# A nanobody against a DUF1952 domain

The surface this nanobody covers includes a strand near the target's N-terminus, a neighbouring stretch of strands and loop rich in hydrophobic side chains, and part of a helix near the C-terminus. The target is a DUF1952 domain-containing protein from Chloroflexota. All structures and binding effects here are model predictions, and experiments might show otherwise.

Target sequence: MFERIVRGIPLWLFREYIEQIGAEGKDDGWLHGEGWRARLTQIEDFEIGSLRVGQVRLEFEGEADSVAGAMAALEPKLMRGGG

Starting nanobody: QVQLVESGGGLVQAGGSLRLSCAASGATDSLFLMTWFRQAPGKEREFVAAVIFSDGITTYLPSVKGRFTISRDNAKNTVYLQMSSLKPEDTAVYYCGGLDYYTRRYDLDSFYWGQGTQVTVSS

Numbering is sequential along each chain and follows no antibody scheme. Every mutation is in the binder, and each mutant is built on and compared with the current lead, initially the starting nanobody.

## CDR3 and CDR2

Would the L108Y mutant bind less well than the starting nanobody? No, it is predicted to bind better, and it becomes the current lead. In CDR3, L108 has no steady contact, while the tyrosine grazes target E3. Binder Y101 also gains packing against target G81. These small changes do not clearly explain the gain.

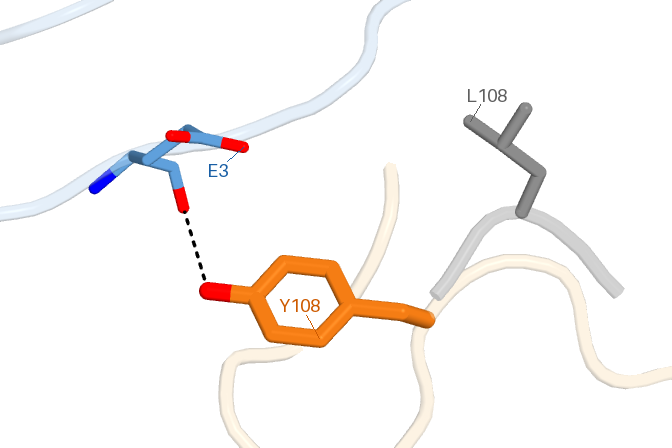
L108Y near target E3, with the old binder laid onto the new pose, the old side chain gray, the new one orange and target residues blue. These views use one predicted model apiece and draw its polar contacts as dashes; a bond that most other predictions lack is treated as absent in the text.

What is the expected effect of Y101F + T103P + D109S on binding? It is expected to fall sharply, and no reliable pose emerges. In the current lead, Y101 and T103 make backbone hydrogen bonds with target R7 and I5, respectively, and D109 forms a salt bridge with target R7. Proline lacks a backbone NH and could break the strand pairing, though the other mutations may contribute.

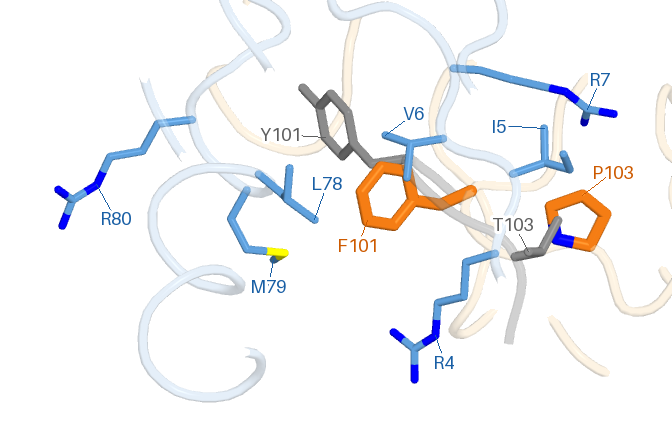
Y101F and T103P with target residues including I5, V6 and R7.

True or false: would T59W + L99I boost affinity? False; predicted affinity drops steeply, leaving the pose uncertain. T59 in CDR2 hydrogen-bonds to target S50 and rests on L51, while L99 in CDR3 packs against target R7 and F46. Tryptophan may be a poor substitute for threonine's compact hydroxyl-bearing side chain, but neither mutation is tested alone.

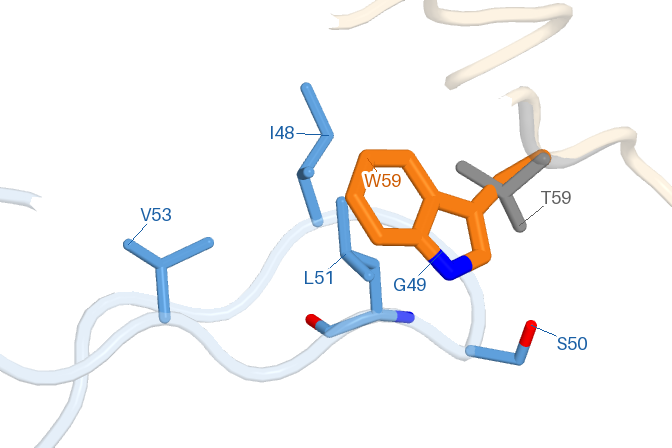
T59W laid onto the earlier design's pose, near target S50 and L51.

## CDR1 and the start of CDR3

Would F32Y + L99K + R105K bind less well than the current lead? Yes, far less well in the prediction, which finds no dependable pose. F32 in CDR1 lies against target R7 and V53, and R105 in CDR3 only brushes target R4. Lysine at binder position 99 would bring positive charge beside target R7 and F46, a plausible source of trouble.

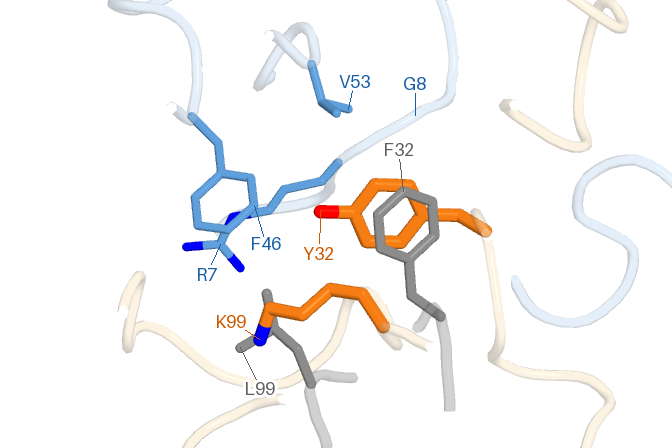
F32Y and L99K with target R7, G8, F46 and V53.

How is D29F + F32Y + T35S expected to affect binding? It is expected to weaken it. F29 packs on target M79, which the aspartate only grazed, and Y32 keeps target V53 but trades R7 for G8. S35, like the threonine, just reaches target I48. Binder L33 and Y101 lose their packing on target F46 and G81, respectively, so the losses may outweigh the new hydrophobic contact.

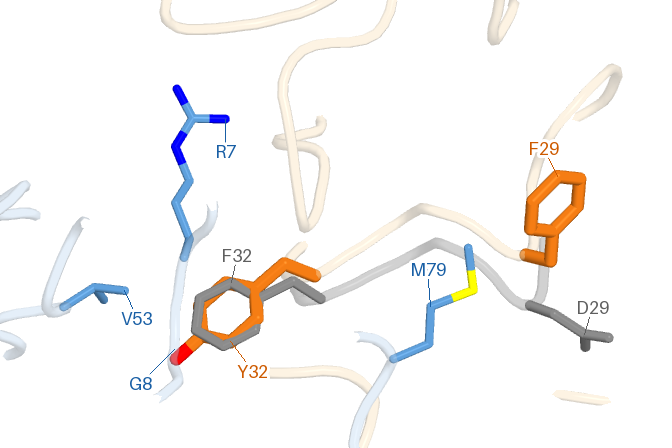
F32Y and D29F with target R7, G8, V53 and M79.

True or false: would A50V + Y101M raise affinity? False; computed affinity falls a long way, with no convincing pose. Binder A50 sits against target I48, where valine might be crowded. Methionine would also replace the ring that packs on target M79 and G81. Either could be responsible.

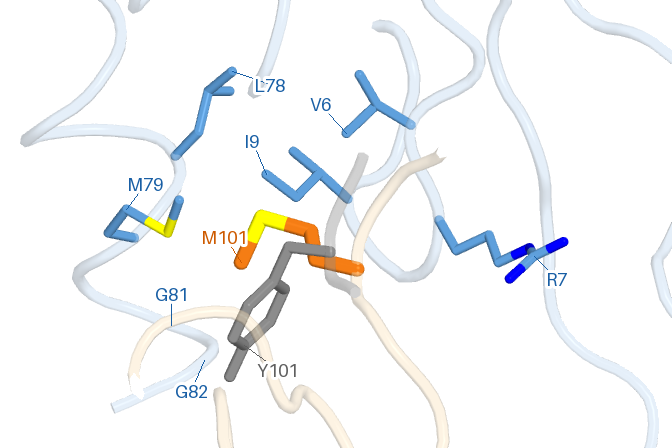
Y101M with target residues including R7, M79 and G81.

Would D29H + L99F + R105K be a weaker binder than the current lead? Yes, it is predicted to be much weaker and has no trustworthy pose. D29 and R105 make only glancing contacts, so suspicion falls on L99F. A rigid ring may not fit where leucine meets target R7 and F46.

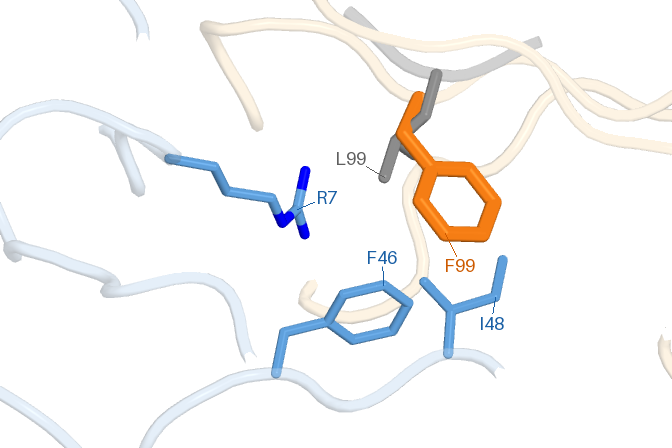
L99F with target R7, F46 and I48.

What should L99H + Y101H do to binding? It is expected to diminish it greatly, and the pose is unresolved. Polar rings replace both the leucine against target R7 and F46 and the tyrosine against target M79 and G81. Poorer packing is plausible at either site.

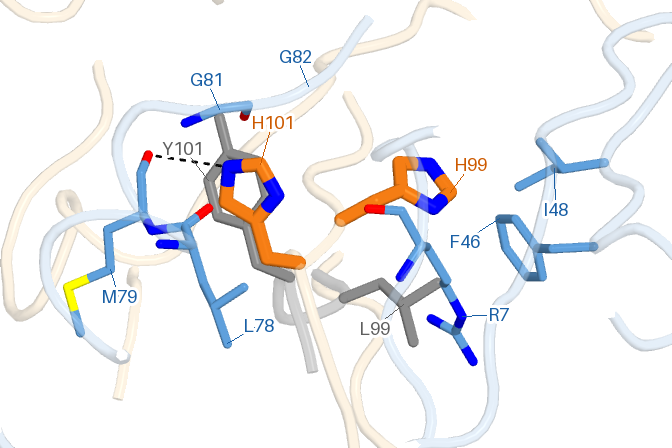
Y101H and L99H with target residues including R7, F46 and M79.

True or false: would T59N + T103A + F111W strengthen binding? False; modelled affinity is far lower, without a credible pose. The mutations alter T59's hydrogen-bonding group at target S50, trim T103 where it packs on target I5, and enlarge CDR3's F111 against target F46. Their effects cannot be separated.

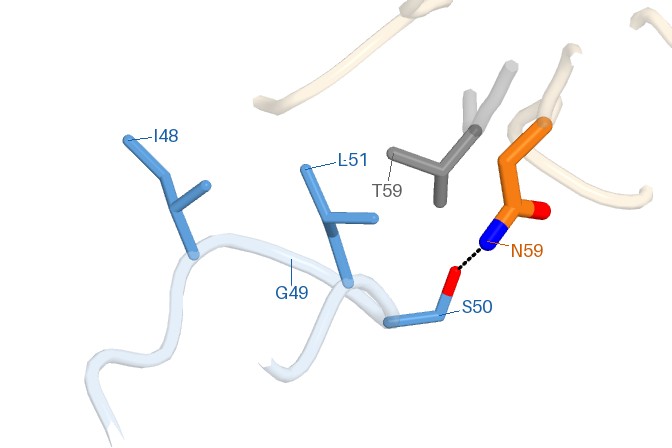
T59N with target I48, G49, S50 and L51.

## The strand and helix face

Would Y102I + T103V bind less well than the current lead? No, it is predicted to bind better, and both mutations are carried forward. I102 gives up tyrosine's hydrogen bond to target E75 but keeps the packing on R4, V6, M71, E75 and L78, and adds M79. V103 loses some of threonine's hydrogen bonding yet retains the backbone pairing and packing with target I5. Nearby, binder R104 and R105 gain packing on target R4 and E3, respectively. Hydrophobic fit seems to matter more here than the hydroxyls.

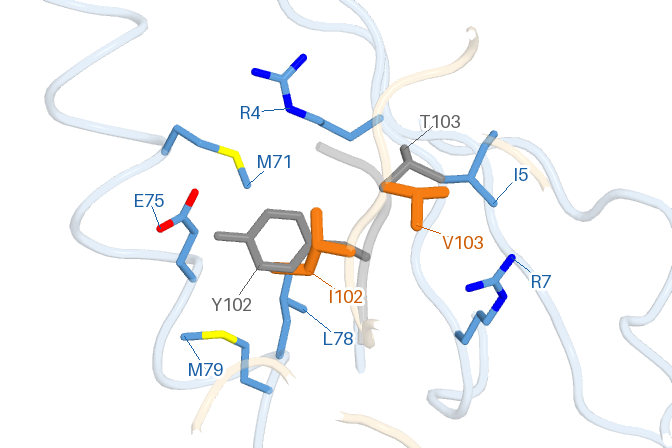
Y102I and T103V with target residues including I5, E75, L78 and M79.

What effect on binding is expected from F32S? A large loss is expected. Phenylalanine packs on target R7 and V53, whereas serine hardly reaches R7 and G8. The pose shifts, and although some contacts form elsewhere, framework residue F47 leaves target I48 and G49. This lone mutation suggests that the ring helps seat the whole binder.

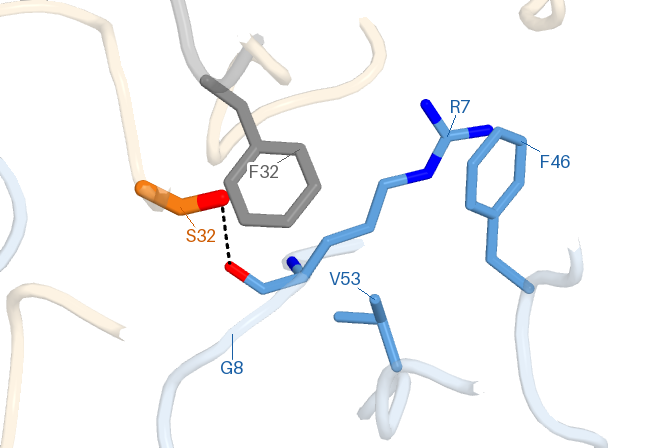
F32S with target R7, G8, F46 and V53.

True or false: would L99I + Y101R + R104T boost affinity? True, predicted affinity rises, making this the current lead. I99 preserves the packing on target R7 and F46. R101 loses contact with target M79 but keeps the backbone pairing with R7 and adds hydrogen bonding to that residue's backbone. T104 still packs on target R4 without placing a like charge beside it. Binder T35 and F111 gain target I48, while I102 loses target M71 and E75.

Charge relief and hydrogen bonding may both help. Isoleucine's acceptance here also points to T59W as the likelier problem in T59W + L99I.

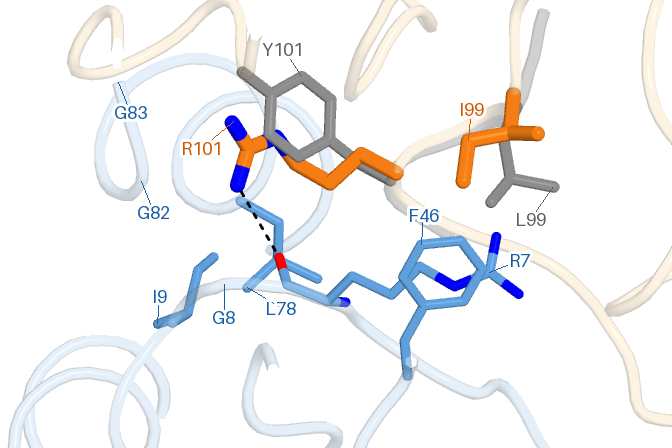
Y101R and L99I with target residues including R7, G8 and F46.

## The rim and the hydrophobic patch

Would R105K + F111A bind less well than the current lead? No, about as well by prediction, so the lead stays. Lysine gives up arginine's salt bridge with target E3, and alanine loses phenylalanine's packing on target I48. Neither contact appears essential.

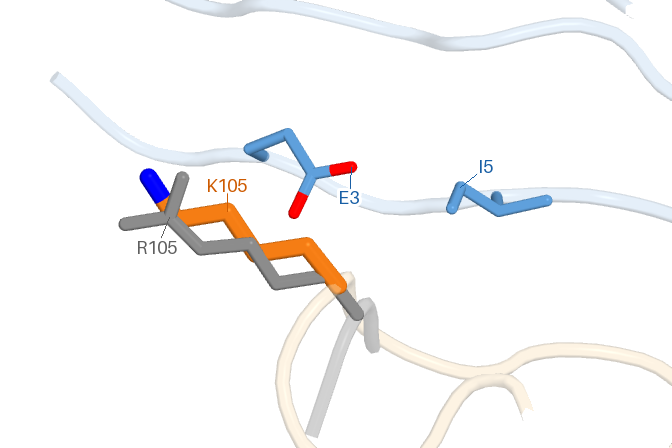
R105K with target E3 and I5.

What is D29S + L33I + D109N expected to do to binding? Little change is expected, and it is not adopted. Binder position 29 still grazes target M79, and position 109 has no steady contact before or after. In CDR1, I33 keeps target F46 but loses I48, perhaps offset by binder Y108 now packing on and hydrogen-bonding to target Q55.

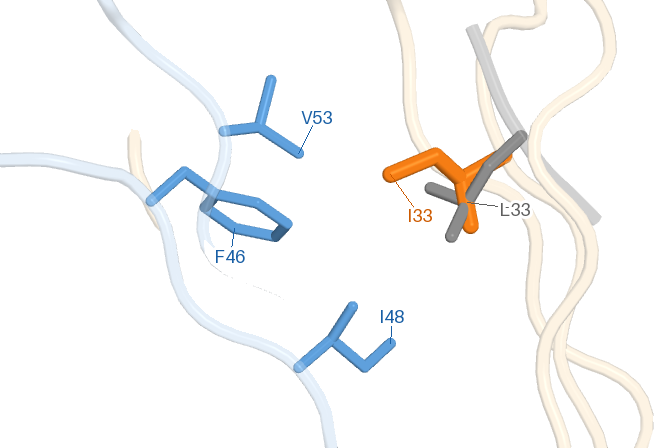
L33I with target F46, I48 and V53.

True or false: would D29S + F53L + D55S increase affinity? True, computed affinity goes up, and this becomes the current lead. S29 remains in light contact with target M79. In CDR2, position 53 has no steady contact with either side chain, and S55 newly brushes target G83. Binder Y108 gains its interactions with target Q55, but these also appeared in the preceding neutral mutant, so the contacts leave the gain unexplained.

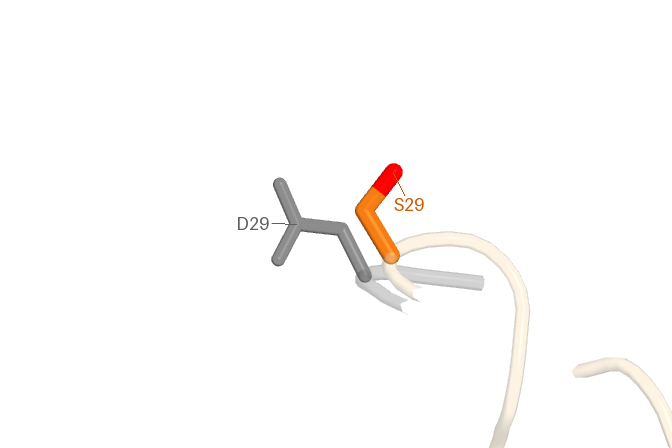
D29S, with no target residue close enough to be drawn.

Would L33I + I57A + R105K bind more weakly than the current lead? No, predicted binding is about level, and the lead is unchanged. Binder position 33 moves from target I48 to F46, while position 57 in CDR2 and position 105 stay peripheral. Binder F37 loses target I48 and I99 loses target R7, apparently at little net cost.

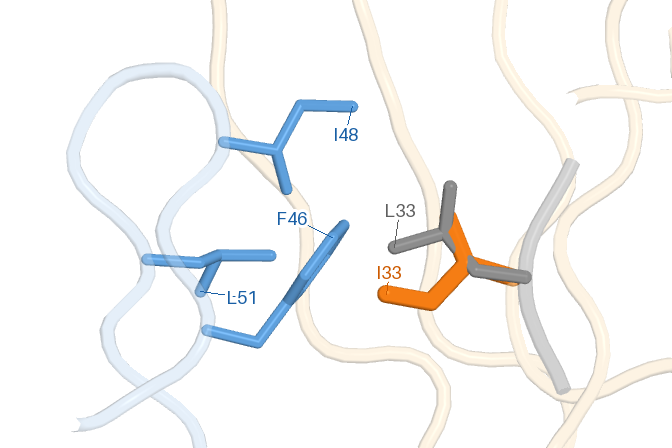
L33I with target F46, I48 and L51.

What is the expected effect of I99N? Binding is expected to weaken substantially. Asparagine hydrogen-bonds to target R7 but gives up isoleucine's packing on R7 and F46. Binder L33 picks up target F46, while Y108 loses target Q55. A polar bond appears to be poor compensation for aliphatic packing here.

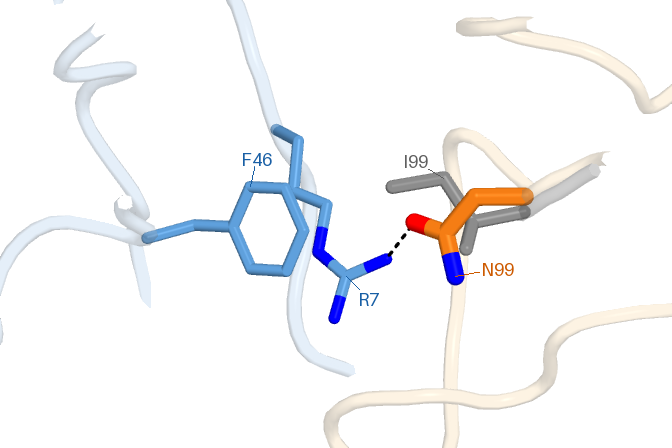
I99N with target R7 and F46.

True or false: would F32N + I52V improve affinity? False; predicted affinity plunges, and no reliable pose is found. Asparagine removes the ring lying on target R7, G8 and V53, and valine shortens the CDR2 side chain resting on target L51. The result echoes F32S, although I52V may share the blame.

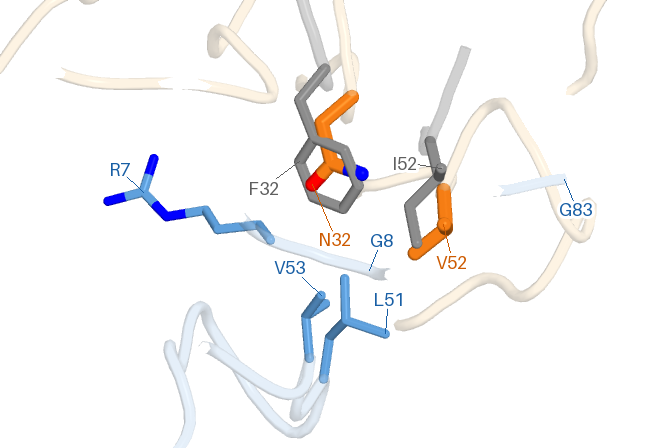
F32N and I52V with target residues including R7, G8, L51 and V53.

## The whole interface

The best design overall carries D29S + F53L + D55S + L99I + Y101R + Y102I + T103V + R104T + L108Y. It is predicted to bind far better than the start, with a confidently modelled interface.

Final nanobody: QVQLVESGGGLVQAGGSLRLSCAASGATSSLFLMTWFRQAPGKEREFVAAVILSSGITTYLPSVKGRFTISRDNAKNTVYLQMSSLKPEDTAVYYCGGIDRIVTRYDYDSFYWGQGTQVTVSS

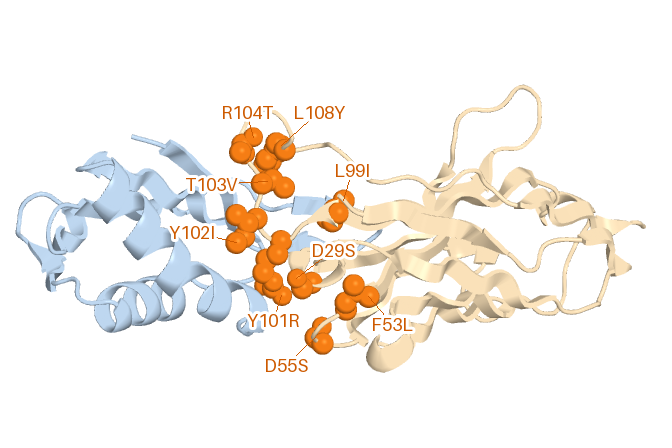
The final complex, with the target pale blue, the binder pale orange and side chains that differ from the start as orange spheres.

The predictions favor a CDR3 that pairs its backbone with target R7 and I5 through binder positions 101 and 103. Arginine suits 101 and valine suits 103, with isoleucine at 102 against target V6, L78 and M79, and uncharged threonine at 104 beside target R4, though these arrived in combinations. Tyrosine at 108 reaches target I5 and Q55.

They also favor leucine or isoleucine at binder position 99 against target R7 and F46, and phenylalanine at 32 against target R7, G8 and V53. Binder L33, T35, F37, F47 and A50 surround target I48, while binder I52 and T59 cover target L51, with T59 hydrogen-bonding to target S50. Binder positions 33, 57, 105 and 111 tolerate some change.

The clearest things to avoid are small polar residues at binder positions 32 and 99. On evidence from combined mutations only, the predictions also disfavor rings or lysine at 99, proline at 103, and replacing T59.